Mutating a nanobody against D,D-heptose 1,7-bisphosphate phosphatase

Target, D,D-heptose 1,7-bisphosphate phosphatase: MKLIILDRDGVLNHDRDDFVKSADEWVPIEGSMDAVAFLKQADYTVVVATNQSGIGRHYFTMQDLNEMHEKLHRLAREAGGGIDGIWFCPHTDSARCHCRKPKPGMVEDILDRFNMSAEGVYMVGDSLRDLQAIAAVGGQPVLVLTGKGKKTLAAGGLPENTQVFDDLLAFAKHLNTQPAPQQDALCSG

Starting nanobody, numbered sequentially along the chain: QVQLVESGGGMVQPGGSLRLSCAASGFTFSKRDMSWVRRAPGKGPEWVSYISSDGSEKLYADSVKGRFTISRDNAKNTLYLQMNSLKPEDTALYYCARGFGIIFDDFYWGQGTQVTVSS

Structure prediction before any mutation:
């Protein structure tokens, strides 16, 4: 089984300084739904792992989050792809939970749900915490330069072997270009 | 071989009560946060409630807050959902899950337990 874990904000949809609080405010990044379709065509199971502290801060409700994720699921399907699952963490830093990235709790739950090791599993994010969450379990970090990605790259300190792409679509096309299966130098193992 | 087995559903009238159970095996239940998820007819899955591994934090969807109570018994590896003041819109197939994960593919869900609220 091939598994890829995506951050939501800054990877699939435009991020907001005042939080994405409703389905109306959830706006896909151009090409991101097509990217999901390319990943599904390459036989990836595609899941989302997202920090959603707006719940813990009471800026929006679980109903609002459900509606955002129904929109994501619908738009991905309309583009010919799909999202197989969504994990979220509703906590703020002060809650000291186990799920908030850069802690690997959501990644561990995903791997456990699919009965997989982290080896060869990609996680795509725009922030250092995304890269750290997957690196902590030995997976493959991928940075996209959408959202906060350029700032993240410029700040440095990326986990070893982090791959960098302009956006999710560029990464998805990279994975989907093989006329026959070959090991890419991007995956160790 | 992780197993989550839901039970306690049934048919009730509006205003009635039910208590759902989820028996867990194949993992260390006391170390895992748990959720209840439901799927209404013709709709996608909806997160309902969450409880932390030690039971110290509980969260609810606005639609059920004040009516539903999540709890767990770590000695019995069992998760519970007490549902009071049931409404027709609570009619759904209910599942338990580890963490805050929602899977859209039905293959990855167990049987669940059916709750039907009708007059």
């Amino acid at each position: 089984m091939k598994l890829i874990i995506l951050d939501r904000d800054g990877v699939l949809n435009h991020d907001r300084d005042d939080f994405v609080k409703s389905a109306d405010e959830w706006v896909p990044i151009e090409g991101s739904m097509d990217a999901v379709a390319f990943l599904k065509q390459a036989d990836y199971t595609v899941v989302v792992a997202t920090n959603q502290s707006g719940i813990g801060r009471h800026y929006f409700t679980m109903q609002d989050l459900n509606e955002m994720h129904e929109k994501l699921h619908r738009l991905a399907r309309e583009a010919g792809g799909g999202i197989d699952g969504i994990w979220f963490c509703p906590h703020t830093d002060s809650a000291r939970c186990h799920c908030r990235k850069p802690k690997p709790g959501m990644v561990e739950d995903i791997l456990d749900r699919f009965n997989m090791s982290a080896e060869g599993v990609y996680m795509v994010g725009d922030s250092l915490r995304d890269l750290q969450a997957i690196a902590a379990v030995g997976g493959q970090p991928v940075l996209v330069l959408t959202g906060k990605g350029k700032k993240t790259l410029a700040a440095g300190g990326l986990p070893e072997n982090t791959q960098v792409f302009d956006d999710l679509l560029a990464f998805a096309k990279h994975l989907n270009t093989q006329p026959a299966p070959q090991q890419d130098a991007l995956c160790s193992g | 071989q992780v197993q989550l087995v839901e039970s306690g559903g049934g048919m009730v009238q509006p205003g009635g009560s039910l208590r759902l159970s989820c028996a867990a095996s194949g993992f260390t239940f006391s170390k895992r946060d748990m959720s209840w998820v439901r799927r209404a007819p013709g709709k996608g899955p909806e997160w309902v409630s969450y409880i932390s591994s030690d039971g110290s934090e509980k969260l609810y969807a606005d639609s059920v807050k004040g009516r539903f109570t999540i709890s767990r018994d770590n000695a019995k590896n069992t998760l519970y959902l007490q549902m009071n003041s049931l409404k027709p819109e609570d009619t759904a197939l209910y599942y338990c899950a580890r963490g805050f994960g929602i899977i859209f593919d039905d293959f990855y869900w167990g049987q669940g337990t059916q709750v039907t609220v009708s007059s």

Every structure and binding outcome described here was predicted by computation, and none was measured.

The first design carried the framework mutation Y50→F, which was predicted neither to help nor to hurt binding. Y50 had only grazed the target's H91, and phenylalanine did the same. The hydroxyl that distinguishes the two rings seemed to contribute little, and the starting nanobody remained the parent sequence.

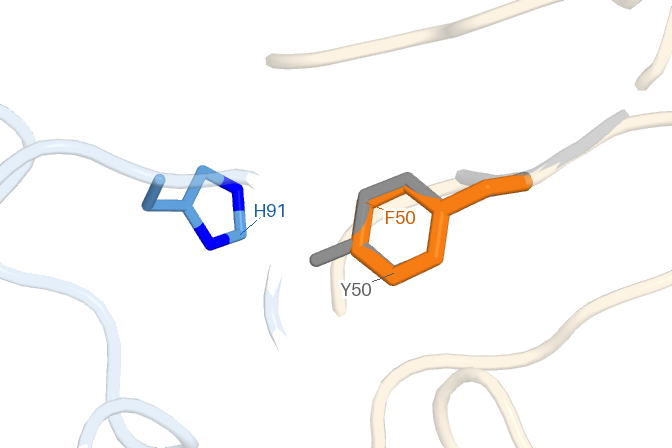
Y50→F beside target H91, with the old side chain in gray, the new one in orange and the target in blue. These views use one predicted model apiece and draw its polar contacts as dashes; the text counts only contacts that most of the models share.

Introducing R32→Y into CDR1 kept the predicted affinity about where it was. The arginine had formed salt bridges with D109 and D112 on a target helix, whereas tyrosine only brushed D109. Elsewhere, binder R98 gained a salt bridge to target D109, and binder E46 and W47 picked up contacts with target N66. These gains may have offset the loss. The mutation was not kept.

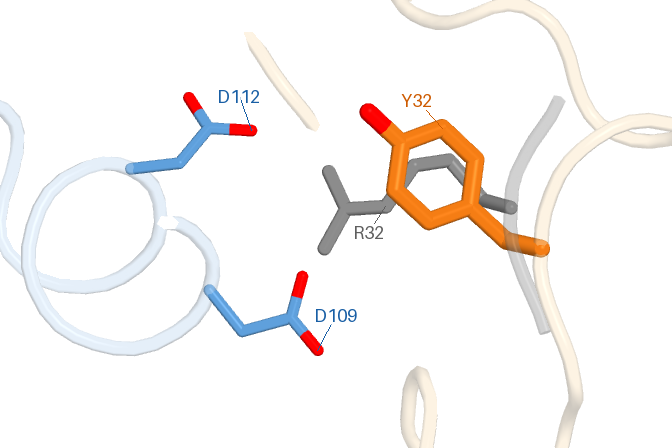
R32→Y with target D109 and D112.

With I103→E in CDR3, the nanobody was predicted to bind about as before. Glutamate lay against target W87 and R113, as isoleucine had, and added a salt bridge to R113. Binder W109 also came against that arginine, but binder Y108 lost its hold on target R113 and F114, and binder F104 left target G85. The new charge pair apparently brought no net benefit, so I103 stayed.

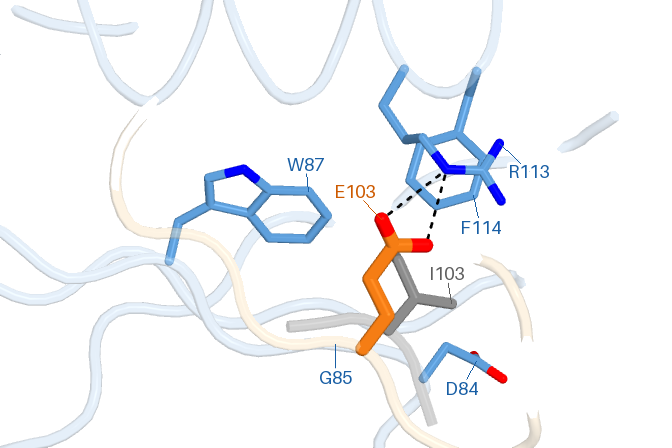
I103→E among target D84, G85, W87, R113 and F114.

For G101→W, also in CDR3, predicted binding was down. Glycine had made only glancing contact with target I86 and W87. Tryptophan rested against target W87 and R113, but binder F104 lost its packing with target G85. The bulky indole may have filled this space at the cost of the loop's fit farther along. The parent sequence was unchanged.

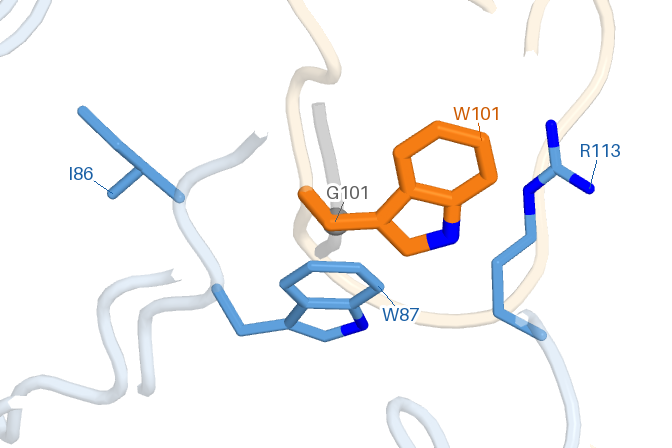
G101→W with target I86, W87 and R113.

F104→P in CDR3 greatly weakened predicted binding. The phenylalanine had nestled against the target's helical H73 and the stretch from I83 to I86, with a backbone hydrogen bond to target D84. The proline design could not be placed on the target with confidence, so its contacts were unknown. Proline lacks both an aromatic ring and a backbone NH, and either absence could have mattered. F104 was retained.

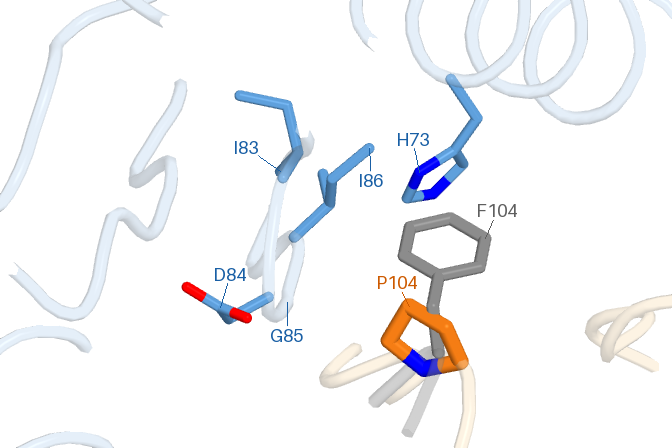
F104→P with target H73, I83, D84, G85 and I86.

G101→Q appeared to improve binding in the predictions. Where glycine had hardly reached the target, glutamine packed against target W87 and hydrogen-bonded to target R113, and no contacts were lost elsewhere. Its slender, flexible side chain probably reached the same surface as tryptophan without disturbing the loop. This design became the parent sequence.

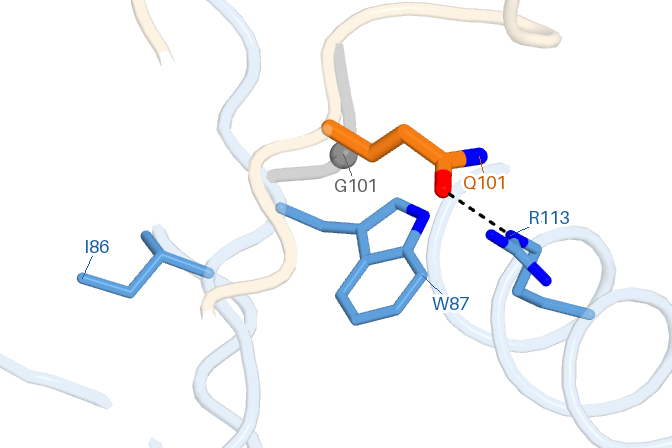
G101→Q with target I86, W87 and R113.

Binding was next computed for F100→Y in CDR3, which made no clear difference. Both rings lay against target F88 and P90, and both residues made a backbone hydrogen bond with F88. The added hydroxyl found no partner, suggesting that the ring and backbone did the work. The parent sequence kept F100.

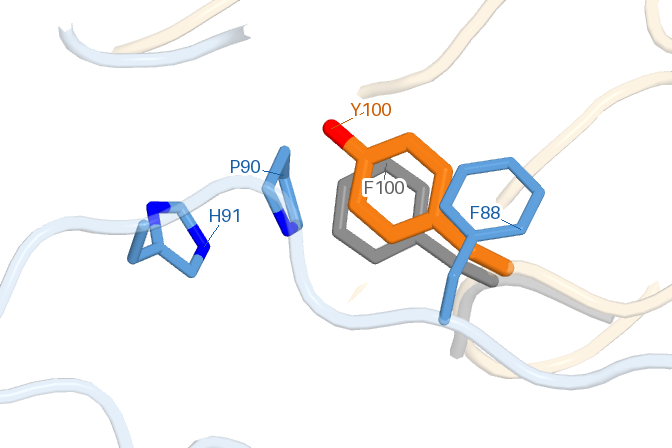
F100→Y beside target F88, P90 and H91.

Introducing Q101→P sharply lowered the predicted affinity. Proline still touched target W87 but gave up the hydrogen bond to target R113. Binder F100 also lost its backbone bond to target F88, binder F104 left target G85, and binder D105 came close to the like-charged target D84. Proline's constrained backbone probably distorted the stretch of CDR3 that paired with the target strand. Q101 stayed.

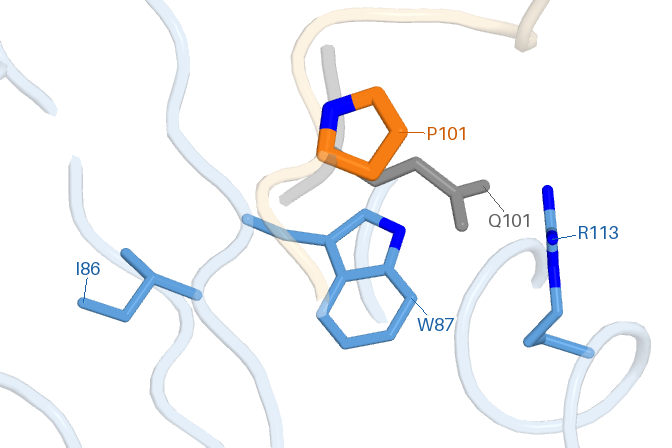
Q101→P with target I86, W87 and R113.

With Y108→D at the end of CDR3, the nanobody was predicted to bind more loosely. Tyrosine had packed against target M1 and F114 while its backbone hydrogen-bonded to target R113, and aspartate made no lasting contact. Binder D105 also pressed against target D84, and binder F104 lost target G85. Losing the ring's packing and crowding negative charges together could both have contributed. The mutation was dropped.

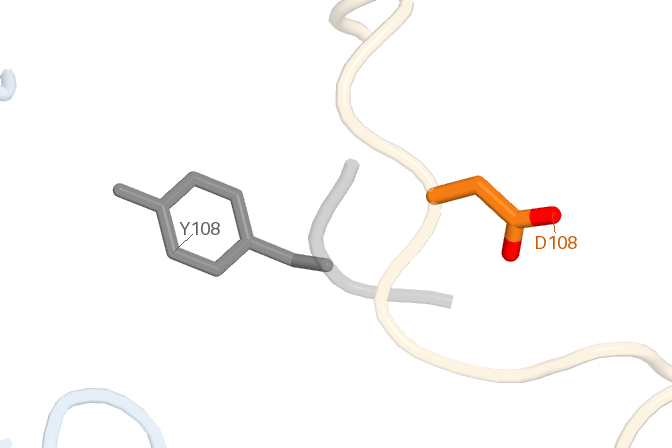
Y108→D, with the old binder laid onto the new pose and no target residue near enough to draw.

For F104→T, predicted binding was far down. Threonine preserved the backbone hydrogen bond to target D84 but lost the ring's packing against target H73, G85 and I86. The backbone bond alone thus seemed insufficient, and a small polar side chain could not cover the surface between helix and strand. The parent sequence stood.

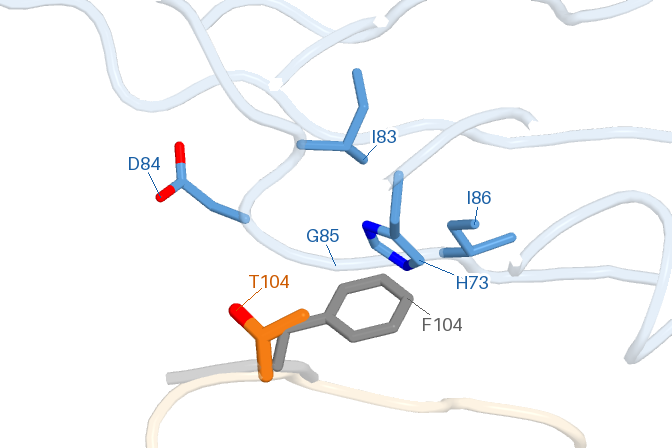
F104→T with target H73, I83, D84, G85 and I86.

I103→Y weakened predicted binding. Tyrosine kept the packing against target W87 and R113 and hydrogen-bonded to R113, while binder Y108 gained contacts with target D84. However, binder Q101 lost its own bond to that arginine, and binder F104 left target G85. The large ring may have crowded its neighbours, trading away their contacts for its own. It was not carried forward.

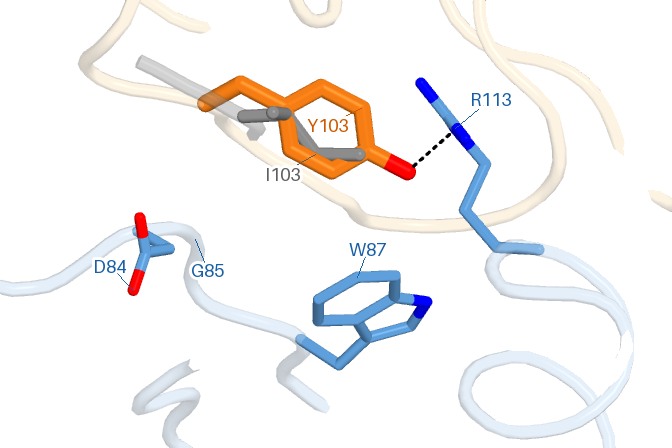
I103→Y among target D84, G85, W87 and R113.

F104→L appeared to impair binding severely in the predictions. Leucine held on to target H73 alone, losing the packing with target G85 and I86 and the backbone bond to target D84. Together with proline and threonine, this suggested that the site needed the size and flat shape of the ring, and that hydrophobicity was not enough. F104 again stayed.

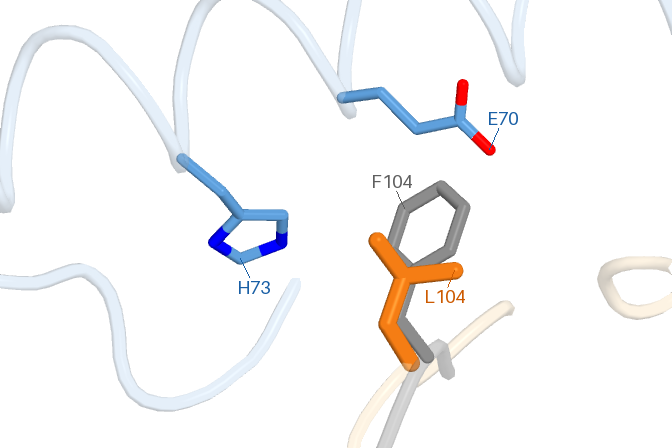
F104→L with target E70 and H73, the old binder laid onto the new pose.

Binding was computed again for R32→Y, now alongside Q101, and the mutation helped. As before, the salt bridges to target D109 and D112 gave way to a light touch on D109, and binder R98 gained a salt bridge to D109. R98 may have made R32 dispensable, but the contacts did not explain why the exchange paid off only in this background. R32→Y/G101→Q became the parent sequence.

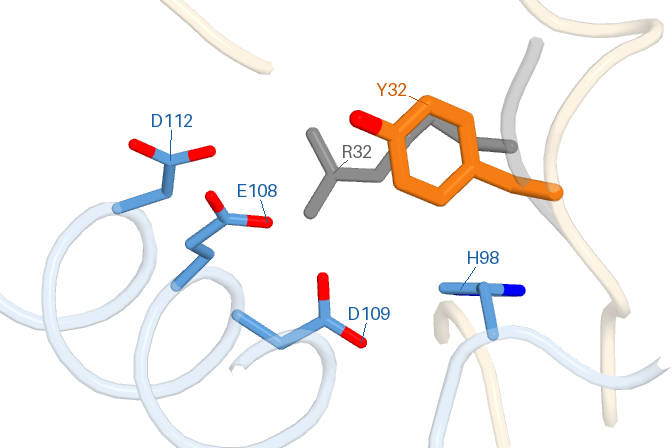
R32→Y with target H98, E108, D109 and D112.

Introducing Y108→N lowered the predicted affinity. Asparagine kept the backbone hydrogen bond to target R113 but no longer packed against target M1 and F114. Binder Q101 and I103 lost their contacts with target R113, and binder D105 approached the like-charged target D84. Since neutral asparagine and charged aspartate both fared worse at position 108, the missing ring was the likelier common cause. Y108 was retained.

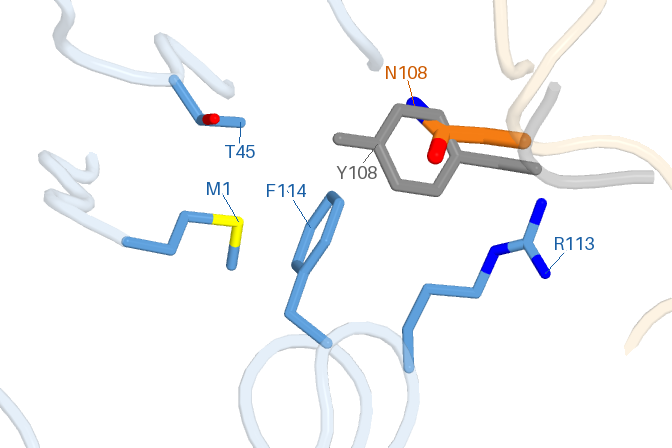
Y108→N with target M1, T45, R113 and F114.

With I103→T, the nanobody was predicted to bind much more loosely. Threonine still lay against target W87 but no longer reached target R113, and binder Q101 lost its bond to that arginine. Binder F107 moved onto target D84, R113 and F114, while binder Y108 came off target M1 and F114. Glutamate had been tolerated at 103 in the starting nanobody, so short reach and a rearranged loop seemed a better explanation than polarity alone. The mutation was dropped.

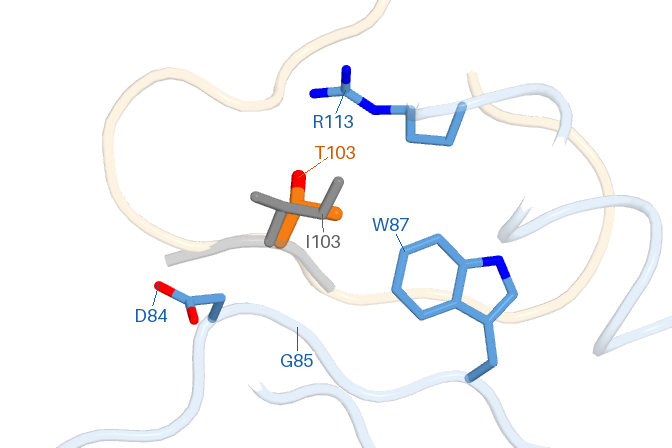
I103→T among target D84, G85, W87 and R113.

For I102→V in CDR3, predicted binding was down. Both residues made the same backbone hydrogen bond with target I86, so the contacts did not account for the result. Isoleucine's extra carbon might have supported the loop's own shape. I102 stayed in the parent sequence.

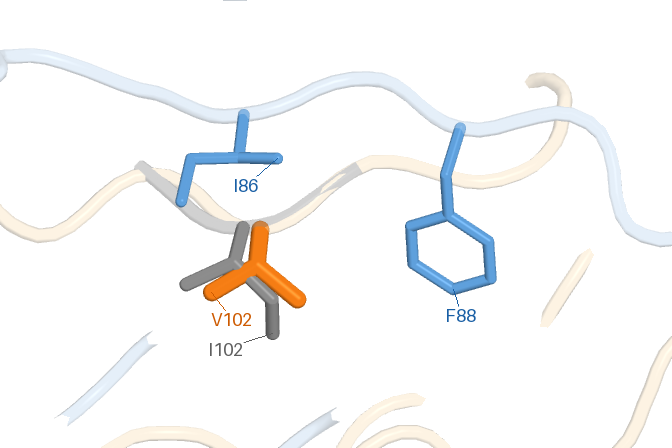
I102→V beside target I86 and F88.

D105→N in CDR3 strengthened predicted binding. Aspartate had only skimmed target D84, whereas asparagine packed against it and hydrogen-bonded to it through both backbone and side chain. Binder Y108 gained packing against target T45 and D84 and a hydrogen bond to T45, although binder Q101 and I103 let go of target R113. Replacing a carboxylate with a similarly sized amide probably relieved repulsion and supplied a hydrogen-bond donor, letting the loop settle closer. The mutation was kept.

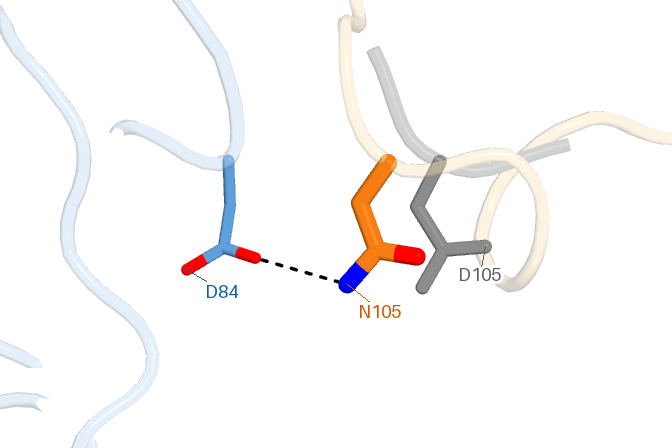
D105→N beside target D84.

The best design overall was R32→Y/G101→Q/D105→N. It had a confidently modelled interface and was predicted to bind far better than the starting nanobody.

Final sequence: QVQLVESGGGMVQPGGSLRLSCAASGFTFSKYDMSWVRRAPGKGPEWVSYISSDGSEKLYADSVKGRFTISRDNAKNTLYLQMNSLKPEDTALYYCARGFQIIFNDFYWGQGTQVTVSS

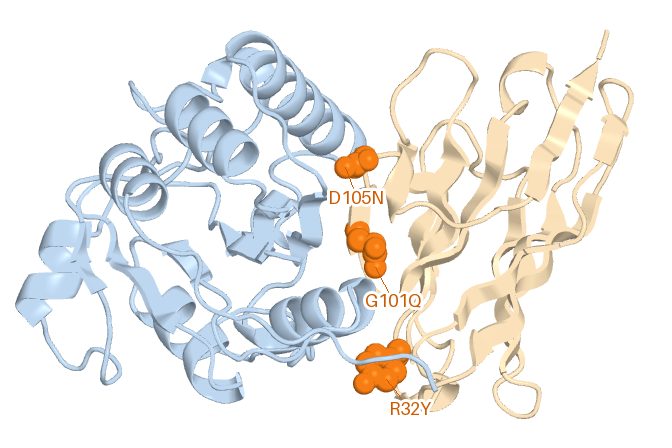
The whole final complex, with the target in pale blue, the binder in pale orange and the side chains of R32→Y/G101→Q/D105→N as orange spheres.

The predictions favored a binder whose CDR3 ran along the target from D84 to F88, with backbone hydrogen bonds from F100 to target F88, from I102 to target I86, and from F104 and N105 to target D84. Binder position 104 was especially demanding, preferring phenylalanine against target H73 and I86 over every replacement tried. Tyrosine was favored at 108, against target M1 and F114, while either phenylalanine or tyrosine served at 100. Beside target W87, medium-sized side chains did best: glutamine at 101 and isoleucine at 103, where glutamate was also tolerated in the starting background. Isoleucine was preferred to valine at 102.

Near the target's acidic residues, the predictions favored a neutral amide at binder position 105 and, with Q101 present, tyrosine at 32, leaving binder R98 to pair with target D109 and D112. They disfavored proline at 101 or 104, bulky rings at 101 or 103, smaller side chains at 102, 103, 104 or 108, and a negative charge at 105 facing target D84.